# Fitting a minibinder to a DUF86 domain-containing protein

The site on this DUF86 domain-containing protein from Clostridia poses a problem of mixed chemistry. Its helices expose aromatic and aliphatic side chains among lysines, arginines and acids, so a binder must cover greasy surface without stranding the neighboring charges.

Target sequence: MDEKLLTQIRFLKKYLNLLKDMAQKSKKEYLEDFIYKGAVERYLQLAIECCINIGNRIISLEQFKYDLTPPETYAEVFEKLQKIGLIEENLSTKLKTMTQFRNKLVHVYWEIDDAVVYDILQNNLKDIEEFLKIAIKYVQSEGK

Starting binder, 85 residues: SYSEQELKKIFLKEYKGEVEELAKEVGVSPEEVVSLVYEFSLKNLDRFRKLAGDSMELQKRFVKLFDAMPDLVQKLEDAADFANQ

Structure prediction before any mutation:
């Protein structure tokens, strides 16, 4: 099994579990706590980056089988995974939207709406978890 | 790959000034500061609040170190994975 994929899967599992625990607080409790908001934003960024890293590694491993070129944007990562049939269009669209959110966290953090972050925490961890399950199945099929 | 104890020691070394200054100001060991920022948990959050109180300056210093920990861990694990290829 690919060691780089396993490392990123381990990180993603860790970050996703922490995010699920953090998702249990109310919106009011979230909005009132500077350290807590910082932790949620940081782990969301890290989880999305793991998804991108996993996708890039899979594309690198599959590039000759499917005649793939390297992605030039984070969104292209998920477009190429969709092209080879690894993820469906709905999940690809949701993960591409998350790359836009991640770009805001990294480059324009002063424009981040705390209520939007809380909404992502409540409603979009399932999309990350779906991708994690696909990644686990992929690396297990590689472990022949 | 690195153990948790190895990662904490490397972080303490890399951020020694920041960690020691914060530890002295809040009255704990540098090792306790590193353990608190190593991994988020509700227990560690409660400890942060007790140490930092209402001081936004202290809260920002804890958050800065907390944000830095995963970057170091991922950088070191990526380097280890590259060396094993």
């Amino acid at each position: 099994m690919d060691e780089k994929l396993l490392t990123q899967i381990r990180f993603l599992k860790k970050y996703l579990n922490l995010l699920k625990d953090m998702a249990q607080k109310s919106k009011k409790e979230y909005l009132e706590d500077f350290i807590y908001k910082g932790a949620v934003e940081r782990y969301l960024q890290l989880a999305i980056e793991c998804c991108i890293n996993i996708g890039n590694r899979i594309i690198s491993l599959e590039q000759f089988k499917y005649d793939l070129t390297p992605p030039e944007t984070y969104a292209e990562v998920f477009e190429k995974l969709q092209k080879i049939g690894l993820i469906e269009e709905n999940l690809s669209t949701k993960l591409k939207t998350m790359t836009q959110f991640r770009n805001k966290l990294v480059h324009v953090y002063w424009e981040i709406d705390d209520a939007v972050v809380y909404d992502i925490l409540q409603n979009n961890l399932k999309d990350i978890e779906e991708f994690l399950k696909i990644a686990i199945k992929y690396v297990q099929s590689e472990g022949k | 790959s690195y153990s948790e104890q190895e990662l904490k020691k490397i972080f303490l070394k890399e951020y020694k000034g920041e960690v020691e200054e914060l530890a002295k100001e809040v009255g704990v060991s540098p090792e306790e500061v590193v353990s608190l920022v190593y991994e988020f948990s509700l227990k560690n959050l409660d400890r942060f609040r007790k140490l930092a109180g209402d001081s936004m300056e202290l809260q920002k210093r804890f958050v800065k170190l907390f944000d830095a920990m995963p970057d170091l861990v991922q950088k070191l694990e990526d380097a280890a994975d590259f060396a094993n290829q």

At the start, binder helix 3 and the beginning of helix 4 gather around target F34, I35 and Y36. Helix 4 then runs past target R42 and F11 toward T7. All structures and binding effects described here are computed, not measured. Each mutant is built on, and compared with, the best design so far, called the template.

## R49Q/V73N

Binder R49 forms a salt bridge with target D33 but lies near the like charge of target K25, while binder V73 rests on target F11. What happens when both become neutral amides?

Result: The mutant ranks worse than the template, and no reliable bound structure emerges. Losing the salt bridge, the nonpolar contact or both could be responsible.

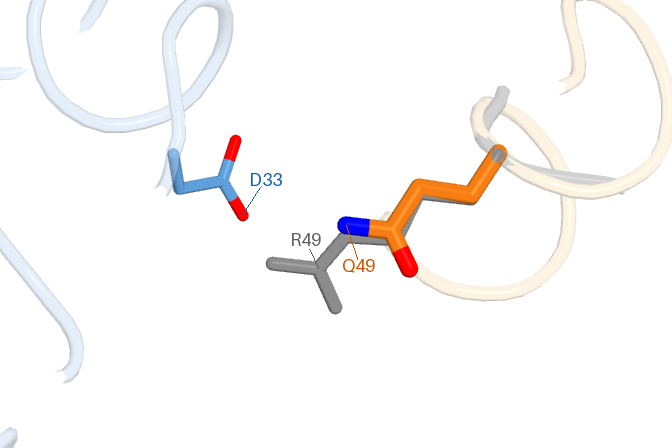
R49Q laid onto the template's pose near target D33, with the old side chain gray, the new one orange and target residues blue. Throughout, dashed lines are the polar contacts of just the one model drawn; the discussion ignores those that don't recur across predictions.

## L45Y/F48M

In binder helix 3, L45 touches target I35 and Y36, and F48 also meets target I35. How does this patch receive a tyrosine and a methionine?

Result: Computed binding goes down. The binder's placement is uncertain, so crowding by the larger tyrosine is only a guess.

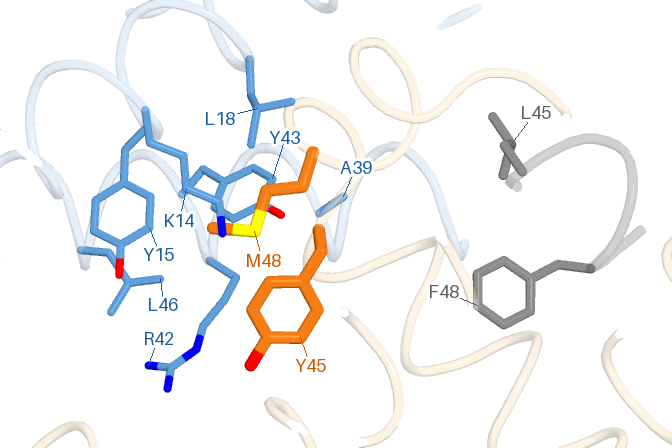
L45Y/F48M laid onto the template's pose, with target residues including L18, A39, R42 and Y43.

## V63N/D71S

On binder helix 4, V63 sits against target F34 and I35, and D71 pairs with target R42. Can small, neutral polar residues do these jobs?

Result: The calculation disfavors the pair and yields no dependable pose. Asparagine probably suits a greasy patch poorly, and serine cannot supply aspartate's charge, but the two effects are not separated.

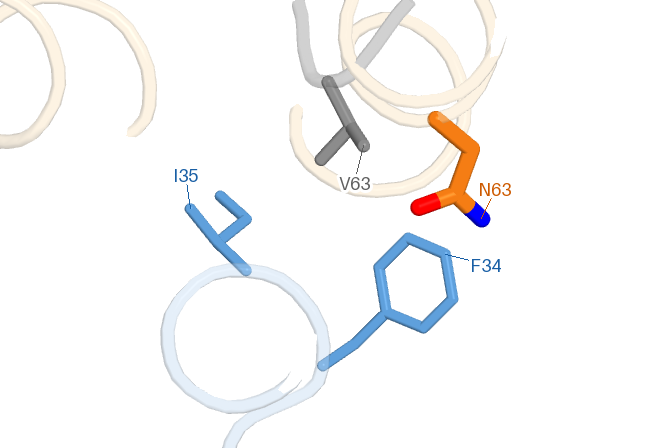
V63N overlaid on the template's pose beside target F34 and I35.

## L45T/F66M

Binder L45 covers target I35 and Y36, while F66, on binder helix 4, lies against target A39 and Y43. What follows from shortening the first and making the second a flexible chain?

Result: This mutant scores below the template, with its binding geometry unresolved. Both substitutions may reduce the nonpolar surface available for burial.

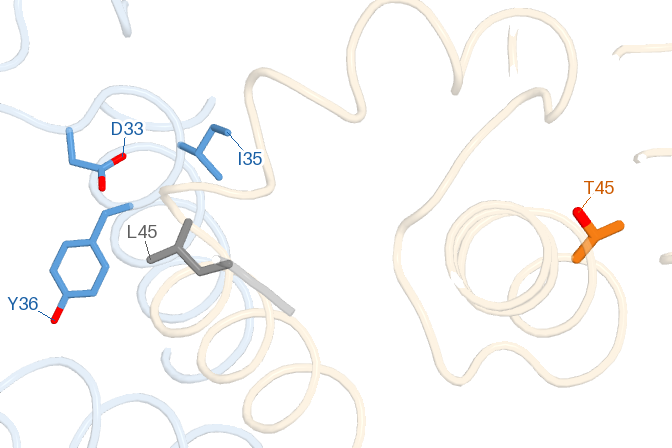
L45T overlaid on the template's pose near target D33, I35 and Y36.

## F48M/F82D

Binder F48 contacts target I35, whereas F82, late in binder helix 4, has no consistent partner. What does exchanging these rings for methionine and aspartate do?

Result: Computed binding goes up sharply, and the mutant becomes the template. Binder D82 forms a salt bridge with target K4, while M48 only grazes target I35. Elsewhere, binder L42 reaches target K25 and binder F40 leaves target Y36. The new charge pair is a plausible cause, although the substitutions arrive together.

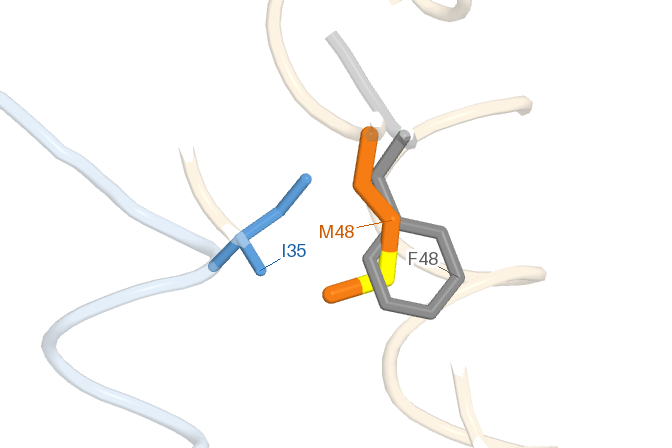
F48M beside target I35.

## D81A

Binder D81, on helix 4, hydrogen-bonds to target T7 but sits close to another acid, target E3. How does alanine compare?

Result: The score is about level, and the template keeps D81. Alanine rests against target E3, and relief from repulsion may roughly offset the lost hydrogen bond.

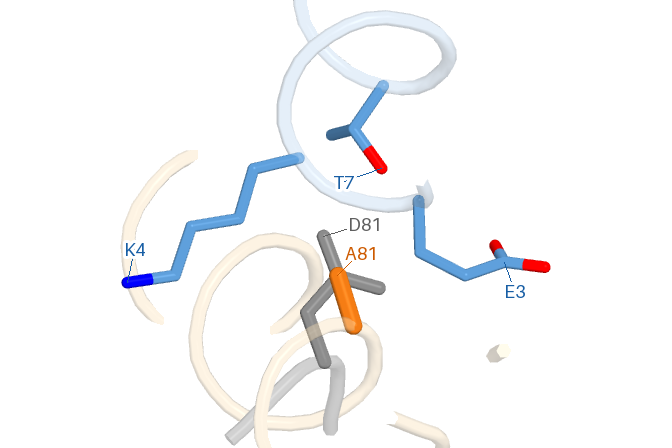
D81A with target E3, K4 and T7.

## E39N/M56P

In this template, binder loop residue E39 touches target L18, and M56, early in binder helix 4, touches target F34. What do asparagine and proline bring?

Result: The mutant ranks far worse. Neither new residue keeps a stable target contact, and binder F66 shifts from target Y43 to G38. Besides the lost packing, proline may disturb the helix, since it lacks a backbone amide hydrogen.

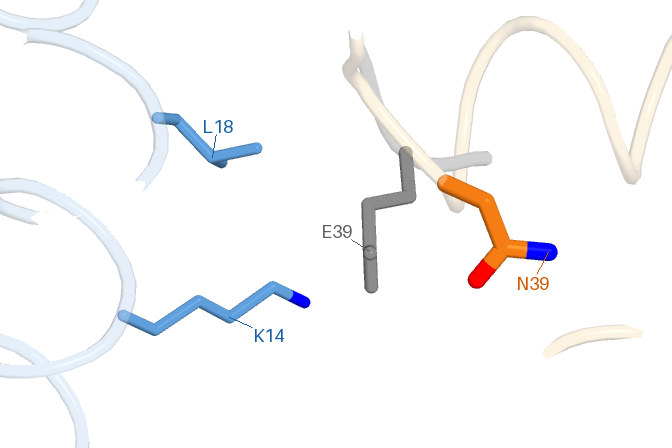
E39N near target K14 and L18.

## D82Y

Binder D82 pairs with target K4. Does an aromatic ring with a hydroxyl serve as well?

Result: Tyrosine scores below aspartate. It finds no lasting partner, binder E39 loses target L18, and binder F66 trades target Y43 for I35 and G38. This single substitution supports the inference that the salt bridge at 82 is useful.

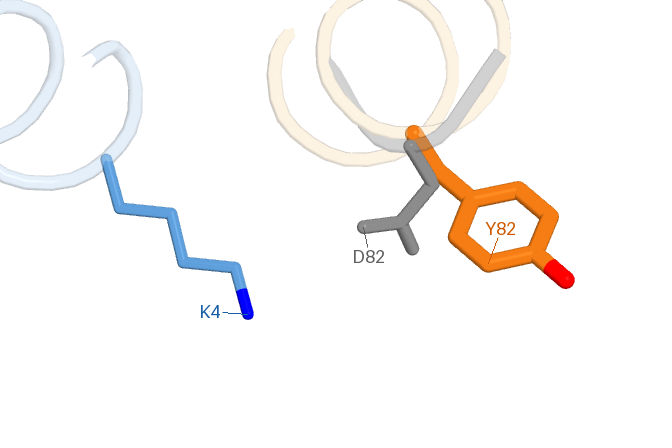
D82Y near target K4.

## R49E

Binder R49, on helix 3, makes a salt bridge with D33 in a target loop. What is the effect of reversing its charge?

Result: Computed binding goes down steeply. Glutamate touches target D33 and I35, but puts one carboxylate beside another. Attraction turned into repulsion is the likely reason.

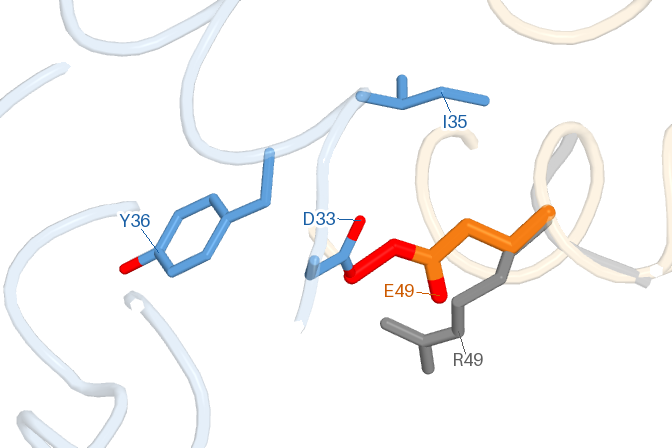
R49E with target D33, I35 and Y36.

## E39M/L45H

Binder E39 leans on target L18, and binder L45 on target I35 and Y36. What if the first becomes nonpolar and the second polar?

Result: The calculation strongly disfavors this combination. Both positions keep their partners, binder H45 adds packing and a hydrogen bond with target D33, and binder F40 regains target Y36. These contacts do not explain the drop, though partly burying histidine may be costly.

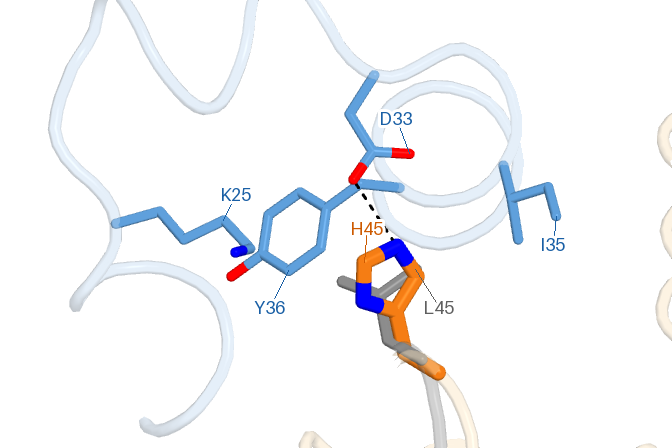
L45H among target K25, D33, I35 and Y36.

## F66I/D81V

Binder F66 spans target A39, R42 and Y43, while binder D81 bonds to target T7 near E3. How do two branched aliphatic residues fare?

Result: The mutant ranks about the same and is not carried forward. Binder I66 retains only target A39, and binder V81 meets target E3 and K4. Packing around binder F40 and L45 also rearranges, so gains and losses may cancel.

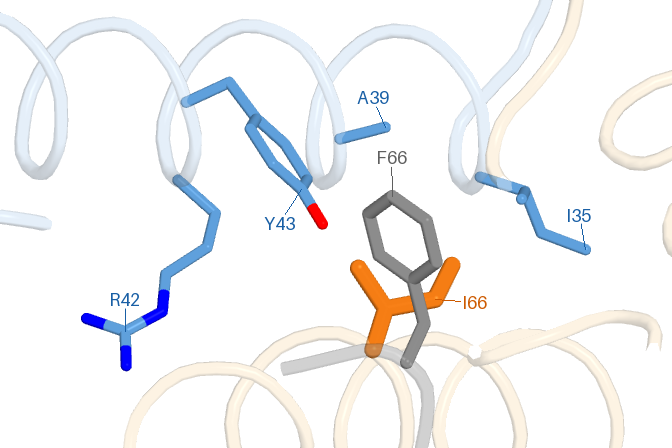
F66I with target I35, A39, R42 and Y43.

## F40A/F66E

Binder F40, in the loop, and binder F66 both contact target A39 and Y43, and F66 also reaches target R42. What comes of alanine at 40 and an acid near that arginine?

Result: The mutant scores far below the template and cannot be placed with confidence. Removing both rings while bringing a charge to a largely nonpolar patch may be too costly, but neither substitution can be blamed alone.

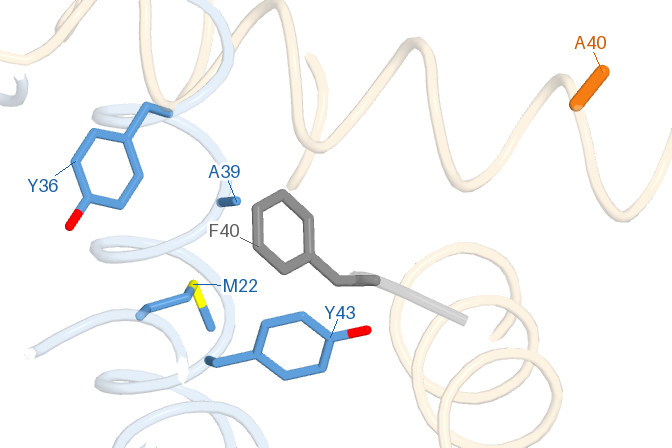
F40A laid onto the template's pose near target M22, Y36, A39 and Y43.

## D78E/D81A

On binder helix 4, D78 scarcely reaches target Q8, and D81 lies by target T7 and E3. What happens when one acid is lengthened and the other removed?

Result: The pair ranks better and becomes the template. Binder E78 hydrogen-bonds to target Q8 and lies against target F11, while binder A81 and Q85 touch target E3. Binder V73 leaves target F11, and binder F66 moves from target Y43 to I35 and G38. Because D81A alone makes little difference, glutamate's extra reach probably supplies the gain.

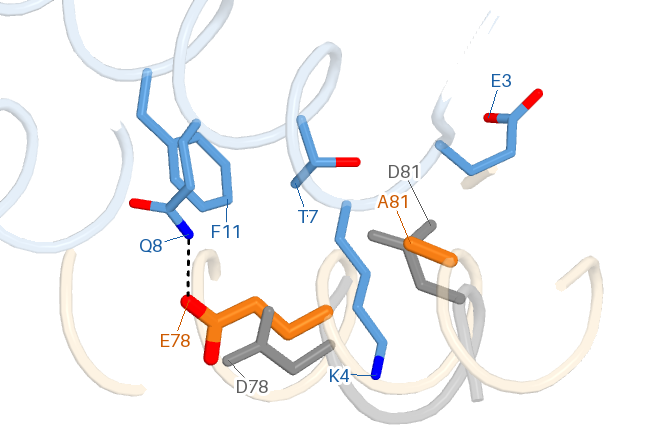
D78E/D81A with target E3, K4, T7, Q8 and F11.

## L42Y/A81K

Binder L42, on helix 3, contacts target D21 and K25, and binder A81 contacts target E3. How do a larger ring and a positive charge change matters?

Result: Computed binding goes down. Binder Y42 hydrogen-bonds to the backbone of target D21 and M22 and reaches target Y36. Binder K81 pairs with target E3 but approaches target R10. That repulsion, or the tyrosine's bulk, may outweigh the added bonds.

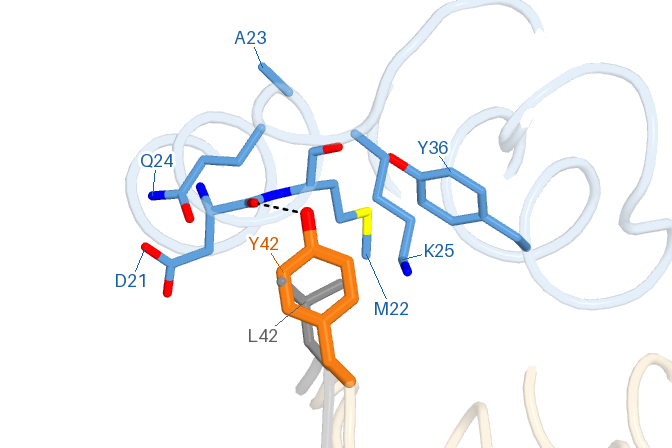
L42Y near target D21, M22, K25 and Y36.

## L45H/K60M

Binder L45 lies on target I35 and Y36, and K60, on binder helix 4, lies on target F34. Do histidine and methionine suit these places?

Result: This mutant ranks far worse, although those contacts persist and binder H45 hydrogen-bonds to target D33. Histidine at 45 now appears in two large drops, suggesting a penalty for burying its polar ring, but it is not tested alone.

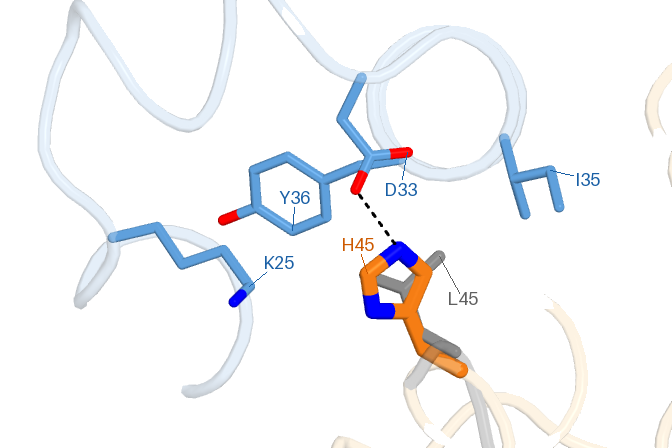
L45H beside target K25, D33, I35 and Y36.

## F40P

Binder F40 now touches target M22, A39 and Y43 from its loop. What does a smaller, backbone-constraining proline do here?

Result: The calculation strongly favors proline, which joins the template. Binder P40 keeps only target Y43, and binder Q85 loses target E3. However, binder L42 gains a backbone hydrogen bond with target D21, and binder L45 reaches target M22. Proline may shape the loop so that helix 3 seats more closely.

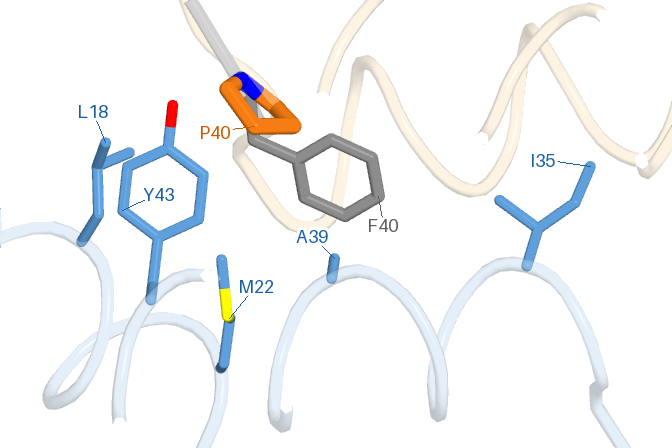
F40P with target L18, M22, I35, A39 and Y43.

## F40P/F48M/D78E/D81A/F82D

The best design of the series carries these five substitutions. It scores far above the start, and its interface is predicted with confidence.

Final binder: SYSEQELKKIFLKEYKGEVEELAKEVGVSPEEVVSLVYEPSLKNLDRMRKLAGDSMELQKRFVKLFDAMPDLVQKLEEAAADANQ

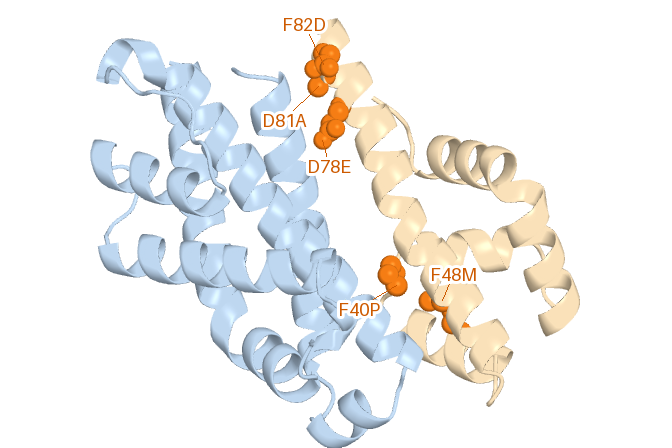
The whole final complex, with the target pale blue, the binder pale orange and side chains that differ from the start as orange spheres.

## What this target wants from a binder

The predictions favor a nonpolar center. Binder M56, Q59, K60 and V63 cover target F34 and I35, binder L45 and F66 meet target A39, and binder P70 rests on target L46. Leucine is preferred at binder position 45, although each alternative comes with a second substitution. Position 66 accepts isoleucine alongside D81V, and loop position 40 does much better with proline than with phenylalanine.

Along helix 4, the favored design offers acids to matching partners: binder D71 to target R42, E77 to target R10, D82 to target K4, and the long E78 to target Q8. Alanine suffices at binder position 81, near the opposing charges of target E3 and R10.

The clearest things to avoid are glutamate in place of binder R49 and tyrosine in place of binder D82. Paired substitutions also caution against polar residues at 45 and 63, charge at 66 and proline at helical position 56. Extra hydrogen bonds alone do not ensure better predicted binding, since several disfavored mutants gain them.